User: The target is a YCII-related domain-containing protein, or possibly one domain of it: MFVLELSYTAPLEAVDALLPDHVAWLDGLYEQGVFLASGRKEPREGGVILAVAGDRARIEEITAGDPFVRAGVCAYRVTEFVATKTAPGLERYRETLG

The starting nanobody, numbered sequentially along the chain, is: QVQLVESGGGLVQAGGSLRLSCAASGYTIDNYSVGWFRQAPGKEREGVAAMSGKTSYTLYADSVKGRFTISRDKGKNTVYLQMDSLKPEDTATYYCAAVNLEDYYGGRLHWGQGTQVTVSS

Predicted starting complex, target first:
């Protein structure tokens, strides 16, 4: 499982103008079952995405396709973790140490 | 309920011009960012132009820079795409889409129905 942390590297005006493109990209990855949850950071300095499918190489390819990255308005930090414990109702996302 | 209606598409010869309109209801365009997208048959949908509702900051795809201009009329609650020097490669269904700038969760895009643009050589 991956935490995709994005940080804005441009003024919010440029970020706001690209939001339709970024949200279109998000919606596509949600439809593919890759993304589980995402949101804005508080304070508004970027966002966080939880990805539940793919390996690191695939996830890095996905983030490179983000319109924010392509336009140079954000940078990603990708953290991989093994989700060995989940809340009740989310057991399908539980992973095992191998 | 946010609704978007595109108009202004049609058939035009290469080198010609069209102006697309995206009329909005259920919100004021100041609170939203609006993007124009296009999709040709057998191709993925691509972003073409976008504008922030708050600052009027604009962005364009490289393929349309210098030829297309996004603008707005706040009094009519409408966003426009002026398309000049049209090429056959610009043939596509054009969509407008909007997202609320005040949404902490980045809610889903609101899409229009699309308007066909066909550029003949």
């Amino acid at each position: 499982m991956f935490v995709l942390e994005l940080s804005y590297t441009a003024p919010l005006e440029a970020v706001d103008a690209l939001l339709p493109d970024h949200v279109a990209w998000l919606d596509g990855l949600y439809e593919q079952g890759v993304f589980l949850a995402s949101g804005r950071k508080e304070p508004r300095e970027g966002g966080v995405i939880l990805a539940v499918a793919g390996d690191r190489a695939r996830i890095e390819e996905i983030t490179a396709g983000d319109p924010f990255v392509r336009a140079g308005v954000c940078a990603y930090r990708v953290t991989e973790f093994v989700a060995t414990k989940t809340a009740p109702g989310l057991e399908r996302y539980r992973e095992t140490l191998g | 309920q946010v609704q978007l209606v595109e108009s202004g598409g049609g058939l035009v010869q290469a080198g010609g011009s069209l102006r697309l309109s995206c009329a909005a209801s259920g919100y004021t365009i100041d609170n939203y960012s609006v993007g124009w997208f296009r999709q040709a048959p057998g191709k993925e949908r691509e972003g073409v132009a976008a504008m922030s509702g708050k600052t009027s900051y604009t962005l364009y795809a490289d393929s349309v820079k210098g030829r297309f201009t996004i603008s707005r009329d706040k009094g009519k609650n409408t966003v426009y795409l002026q398309m000049d020097s049209l090429k056959p490669e610009d043939t596509a269904t054009y969509y407008c889409a909007a997202v609320n700038l005040e949404d902490y969760y980045g809610g889903r895009l609101h899409w229009g129905q699309g308007t066909q643009v066909t550029v003949s050589s």

Model: All structures and effects on binding here are computed, not measured, and reflect how a structure prediction model judges the interface.

User: The first trial is L109Y in the binder's CDR3, where leucine rests against target P20, V23 and A24. What happens?

Model: Predicted affinity decreases sharply, and no reliable binding pose emerges. Tyrosine may be too bulky for this nonpolar patch of helix.

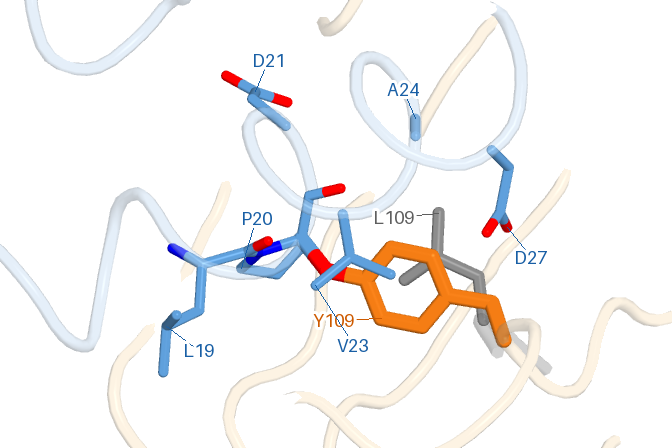
L109Y near target P20, V23 and A24, with the old side chain gray, the new one orange and target residues blue. These views use one predicted model apiece and draw its polar contacts as dashes; the discussion ignores those that don't recur across predictions.

User: What about S33R in CDR1? The serine touches target P20 and hydrogen-bonds to the backbone of D16.

Model: It scores far below the incumbent, still the starting design, and cannot be placed with confidence. A side chain so near the target's backbone probably has no room to grow into arginine.

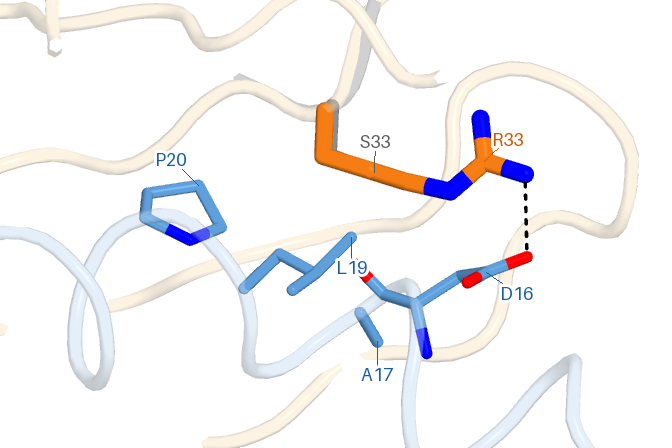
S33R beside target D16, A17, L19 and P20.

User: And R108N, at a CDR3 arginine that only grazes target V23?

Model: Predicted affinity holds about level, so the incumbent stays. Asparagine touches target D27, but this position seems peripheral.

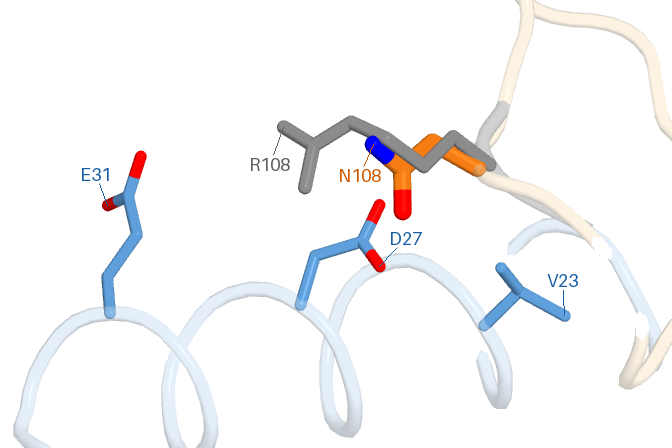
R108N with target V23, D27 and E31.

User: Suppose S33L comes with L101V. S33 meets target D16 and P20, while L101 in CDR3 touches D16 and hydrogen-bonds through its backbone to target R40.

Model: This is expected to be a much weaker binder, with no dependable pose. Crowding at 33 would echo the arginine result, though either mutation could contribute.

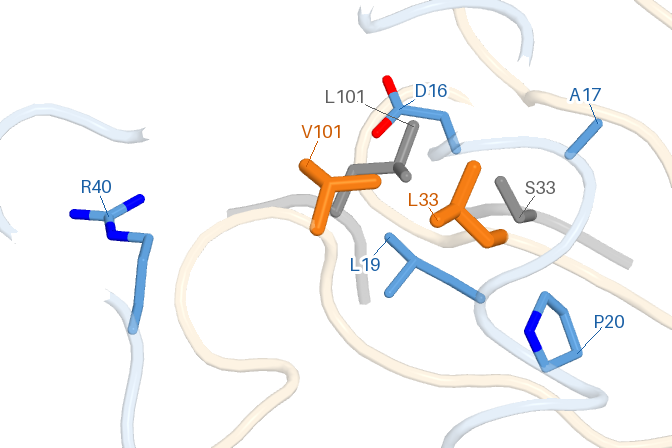
S33L and L101V with target D16, P20 and R40.

User: How does L109N fare, replacing the leucine on target P20, V23 and A24?

Model: It scores about even with the incumbent and is not kept. Asparagine loses A24, retains P20 and V23, and hydrogen-bonds to the P20 backbone. That bond may offset the lost packing, and size appears to matter more here than polarity.

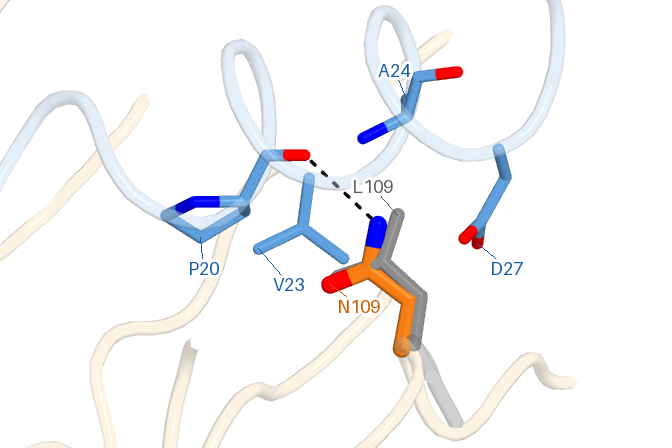
L109N against target P20, V23 and A24.

User: Next is Y57F with Y104W. Y57 in CDR2 lies on target E13 and A14, and Y104 in CDR3 brushes target R40 and E42.

Model: The modelled interaction gets weaker. F57 keeps its partners and adds A17, while W104 leans on R40. Losing either tyrosine's hydroxyl or adding tryptophan's bulk might be the cost, but the contacts don't settle it.

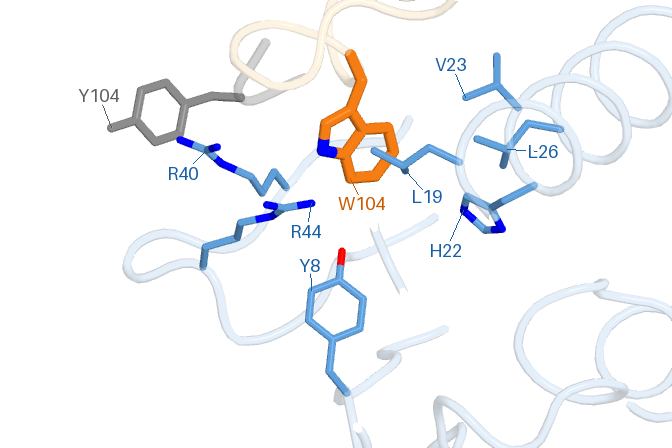
Y104W near target L19, H22 and R40, with the old binder laid onto the new pose.

User: What about L59Y plus L109I? L59 in CDR2 contacts target A17 and L18, and L109 covers target P20, V23 and A24.

Model: Predicted affinity increases, and both mutations enter the incumbent. Y59 extends its reach to A14 and A71, I109 keeps leucine's partners, and the binder's framework W111 now meets A24. A broad ring plausibly suits those small alanines, though neither mutation is tested alone.

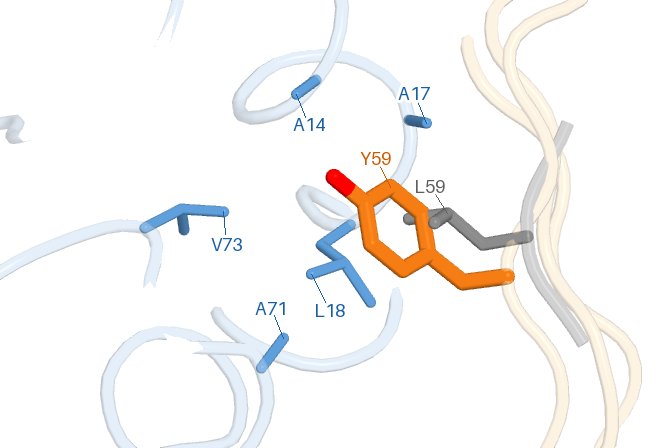
L59Y among target A14, A17, L18 and A71.

User: From there, Y57N replaces the ring on target E13 and A14. The result?

Model: It scores below the incumbent. Asparagine holds only E13, and the binder's Y59 loses A14, A17 and A71. The ring at 57 may both cover the helix and support its neighbor.

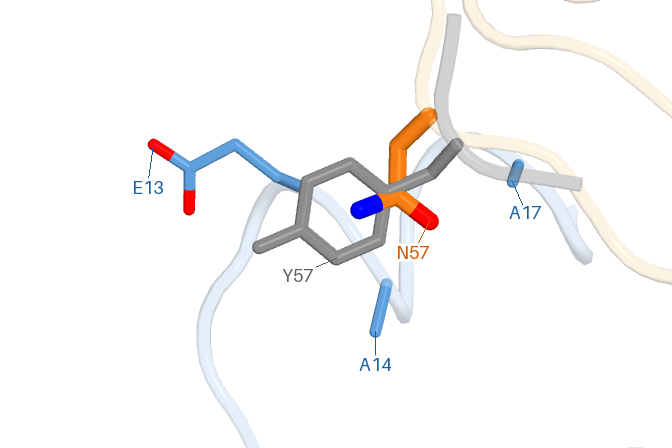
Y57N with target E13, A14 and A17.

User: And Y57L with Y59L? Between them, these tyrosines cover target E13, A14, A17, L18 and A71.

Model: The modelled interaction gets much weaker. L57 retains E13 and A14, but L59 reaches only A17 and L18. The binder's Y105 picks up target H22 and G47 without rescuing the design. Two leucines probably cannot match the flat surface of two rings.

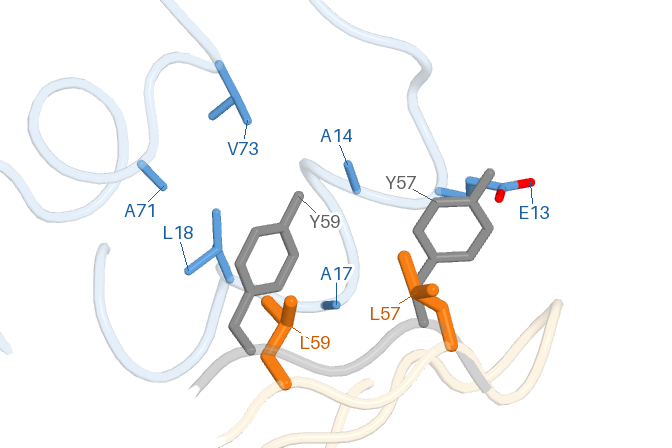
Y59L and Y57L beside target E13, A14, A17, L18 and A71.

User: How about S33M, at the serine touching target P20 and bonded to the D16 backbone?

Model: Predicted affinity decreases steeply. Methionine touches D16, A17 and P20 but lacks the hydrogen bond. Binder residues 57, 108 and 109 gain contacts, while S52, T55 and Y59 lose A17, E13 and A14 respectively. The longer side chain seems to nudge CDR2 out of place.

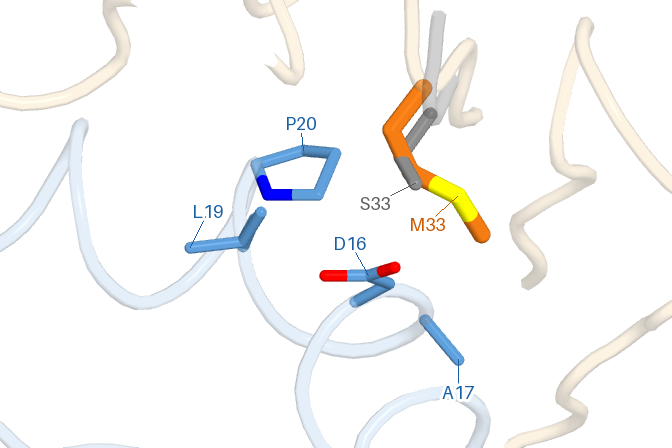
S33M against target D16, A17 and P20.

User: What does V99M do? This CDR3 valine sits against target L19, P20 and V23.

Model: The mutant is expected to be a weaker binder. Methionine keeps those partners, but the binder's F37 loses target A24, and Y59 loses A14 and A17. Extra length here likely disturbs the fit elsewhere.

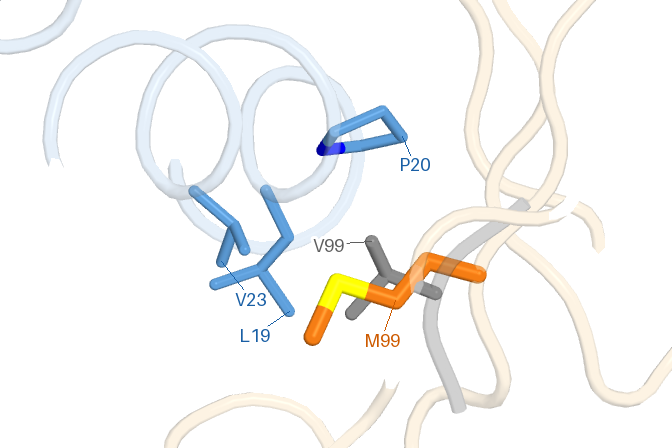
V99M with target L19, P20 and V23.

User: Consider S33A with Y105D. S33 has its P20 contact and D16 backbone bond, and Y105 in CDR3 rests on target R40.

Model: The pair scores above the incumbent and is carried forward. A33 touches just P20, so the serine's hydrogen bond is dispensable here. D105 has no persistent target contact, while the binder's L101 regains the starting design's backbone bond to R40. Alanine may fit snugly, or aspartate may complement R40's charge from a distance; the credit cannot be divided.

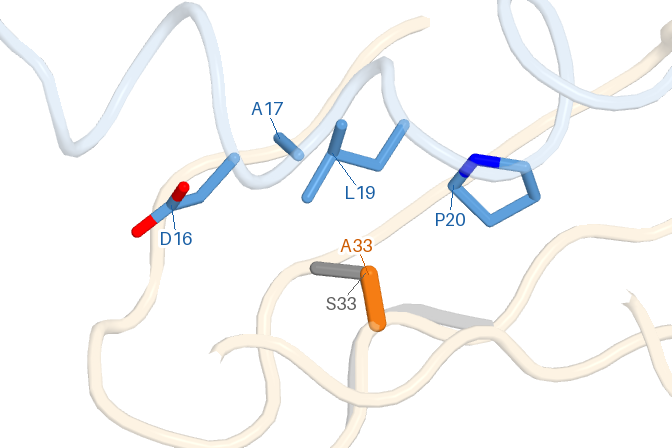
S33A near target D16, A17, L19 and P20.

User: Then A33V with I109V? A33 touches target P20, and I109 spans P20, V23 and A24.

Model: The modelled interaction gets weaker. V33 adds D16 and A17, V109 loses P20, and A17 trades the binder's S52 for Y57. Too much bulk at 33, too little at 109, or both could explain it.

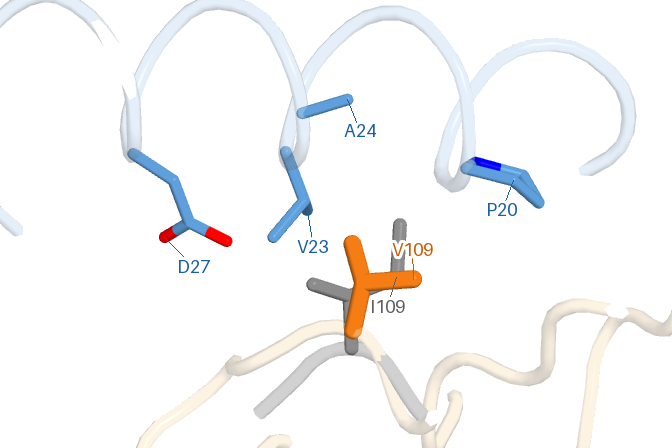
I109V beside target P20, V23 and A24.

User: What about Y59L with L101V? In the incumbent, Y59 contacts target L18, and L101 touches D16 and bonds to R40.

Model: Predicted affinity decreases. L59 touches A17 and L18, while V101 adds L19 and keeps both earlier interactions. The contacts offer no clear cause, though the result fits a preference for tyrosine at 59.

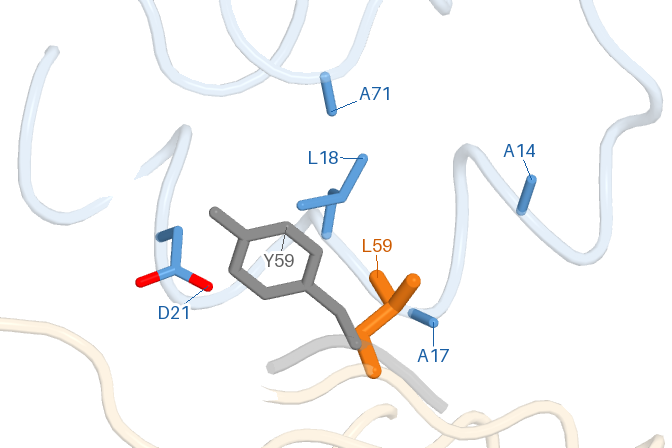
Y59L with target A14, A17, L18 and A71.

User: Now G35M with V99W. G35 in CDR1 just skims target P20, and V99 meets L19, P20 and V23.

Model: This scores far below the incumbent. M35 reaches L18, P20 and D21, and W99 keeps valine's partners, but the pose shifts. The binder's F37 and I109 lose A24, and S52 loses A17. Added bulk around P20 probably pries the surfaces apart.

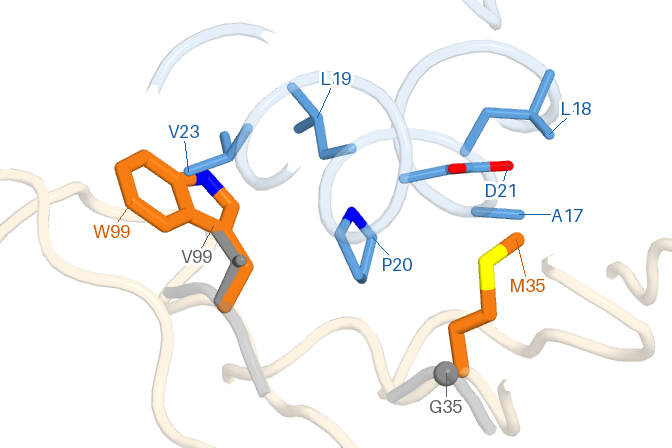
V99W and G35M around target L18, L19, P20, D21 and V23.

User: How does T55K turn out, at the CDR2 threonine touching target E13?

Model: It is expected to be a weaker binder. Despite their opposite charges, lysine makes only glancing contact with E13. A long, flexible side chain may simply fail to settle where threonine fits.

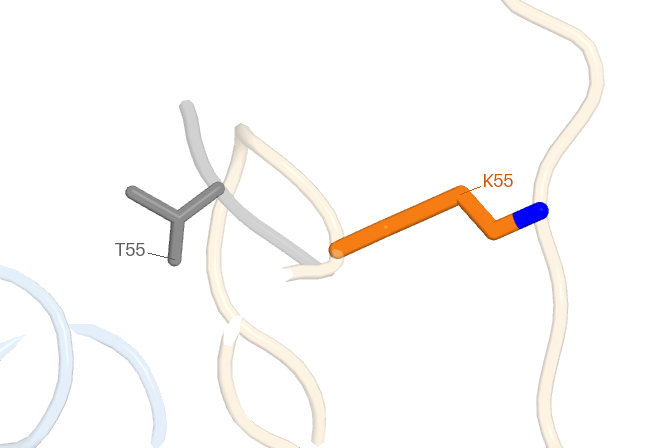
T55K, with the old binder laid onto the new pose and no target residue close enough to draw.

User: And G53L, at a CDR2 glycine with no lasting target contact?

Model: The modelled interaction gets stronger, making this the incumbent. Leucine has no lasting contact either. The binder's Y57 gains target A17, while L101 loses its bond to R40. Replacing glycine might steady the loop, but the contacts alone don't explain the gain.

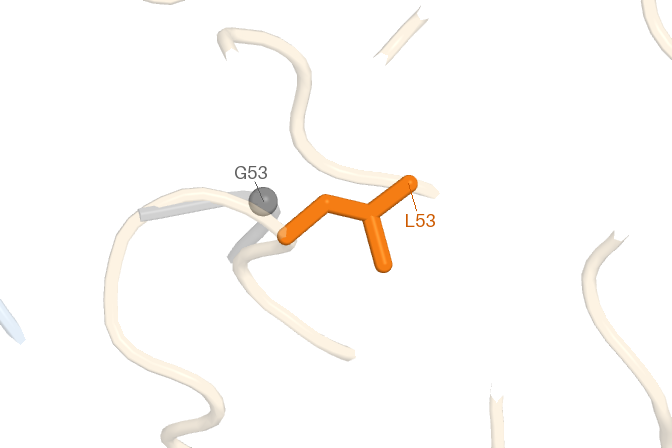
G53L, with no target residue close enough to draw.

User: What about T55H with L101H? T55 touches target E13, and L101 touches target D16.

Model: Predicted affinity decreases. Both histidines keep those partners, H101 restores the backbone bond to R40, and the binder's S52 gains D16. The cause is unclear, but restoring that bond evidently does not ensure improvement.

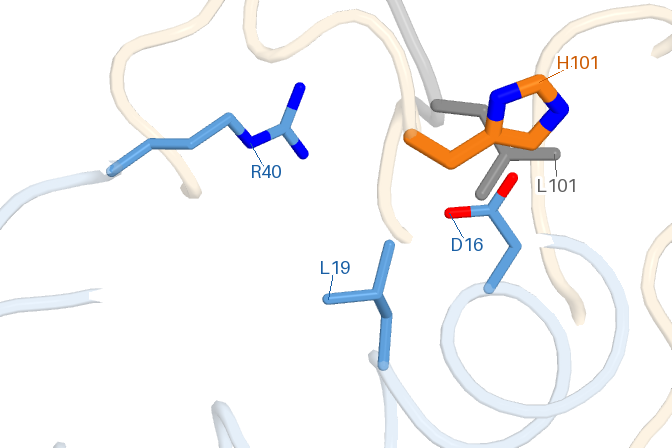
L101H near target D16, L19 and R40.

User: Which design is best overall?

Model: The one carrying S33A, G53L, L59Y, Y105D and L109I. It has a confidently predicted interface and is expected to be a much stronger binder than the start. Its sequence is: QVQLVESGGGLVQAGGSLRLSCAASGYTIDNYAVGWFRQAPGKEREGVAAMSLKTSYTYYADSVKGRFTISRDKGKNTVYLQMDSLKPEDTATYYCAAVNLEDYDGGRIHWGQGTQVTVSS

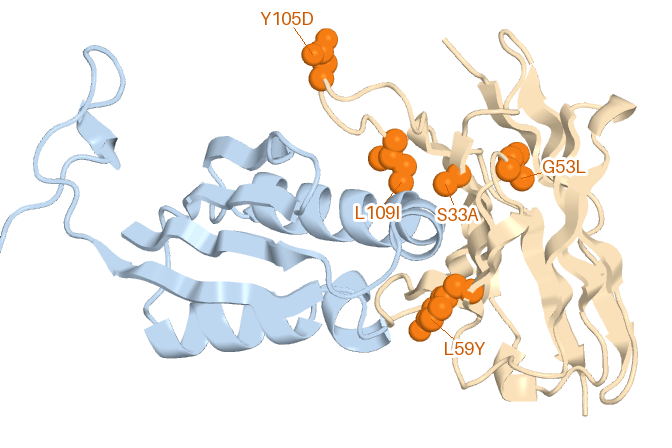
The final complex, with the target pale blue, the binder pale orange and side chains that differ from the start as orange spheres.

User: So what does this target want from a binder?

Model: The predictions favor a close fit along the target's helical stretch from E13 to A24, centered on P20. Around that proline, they favor alanine at binder position 33, compact valine at 99 and a medium-sized residue such as isoleucine at 109. Framework F37, never varied, covers P20, D21 and A24, and W111 also meets A24.

In CDR2, they favor tyrosine at 57 over target E13, A14 and A17, tyrosine at 59 against L18 and A71, and threonine at 55 beside E13. Leucine is favored at 53 despite lacking steady contact. The binder's L101 stays on target D16, and its D105 is retained, though their separate contributions are unresolved.

The predictions argue against larger side chains at 33 and 99, tyrosine at 109, lysine at 55 and giving up the CDR2 tyrosines. Extra contacts from a mutated residue are a poor guide, since they can come at the expense of the fit elsewhere.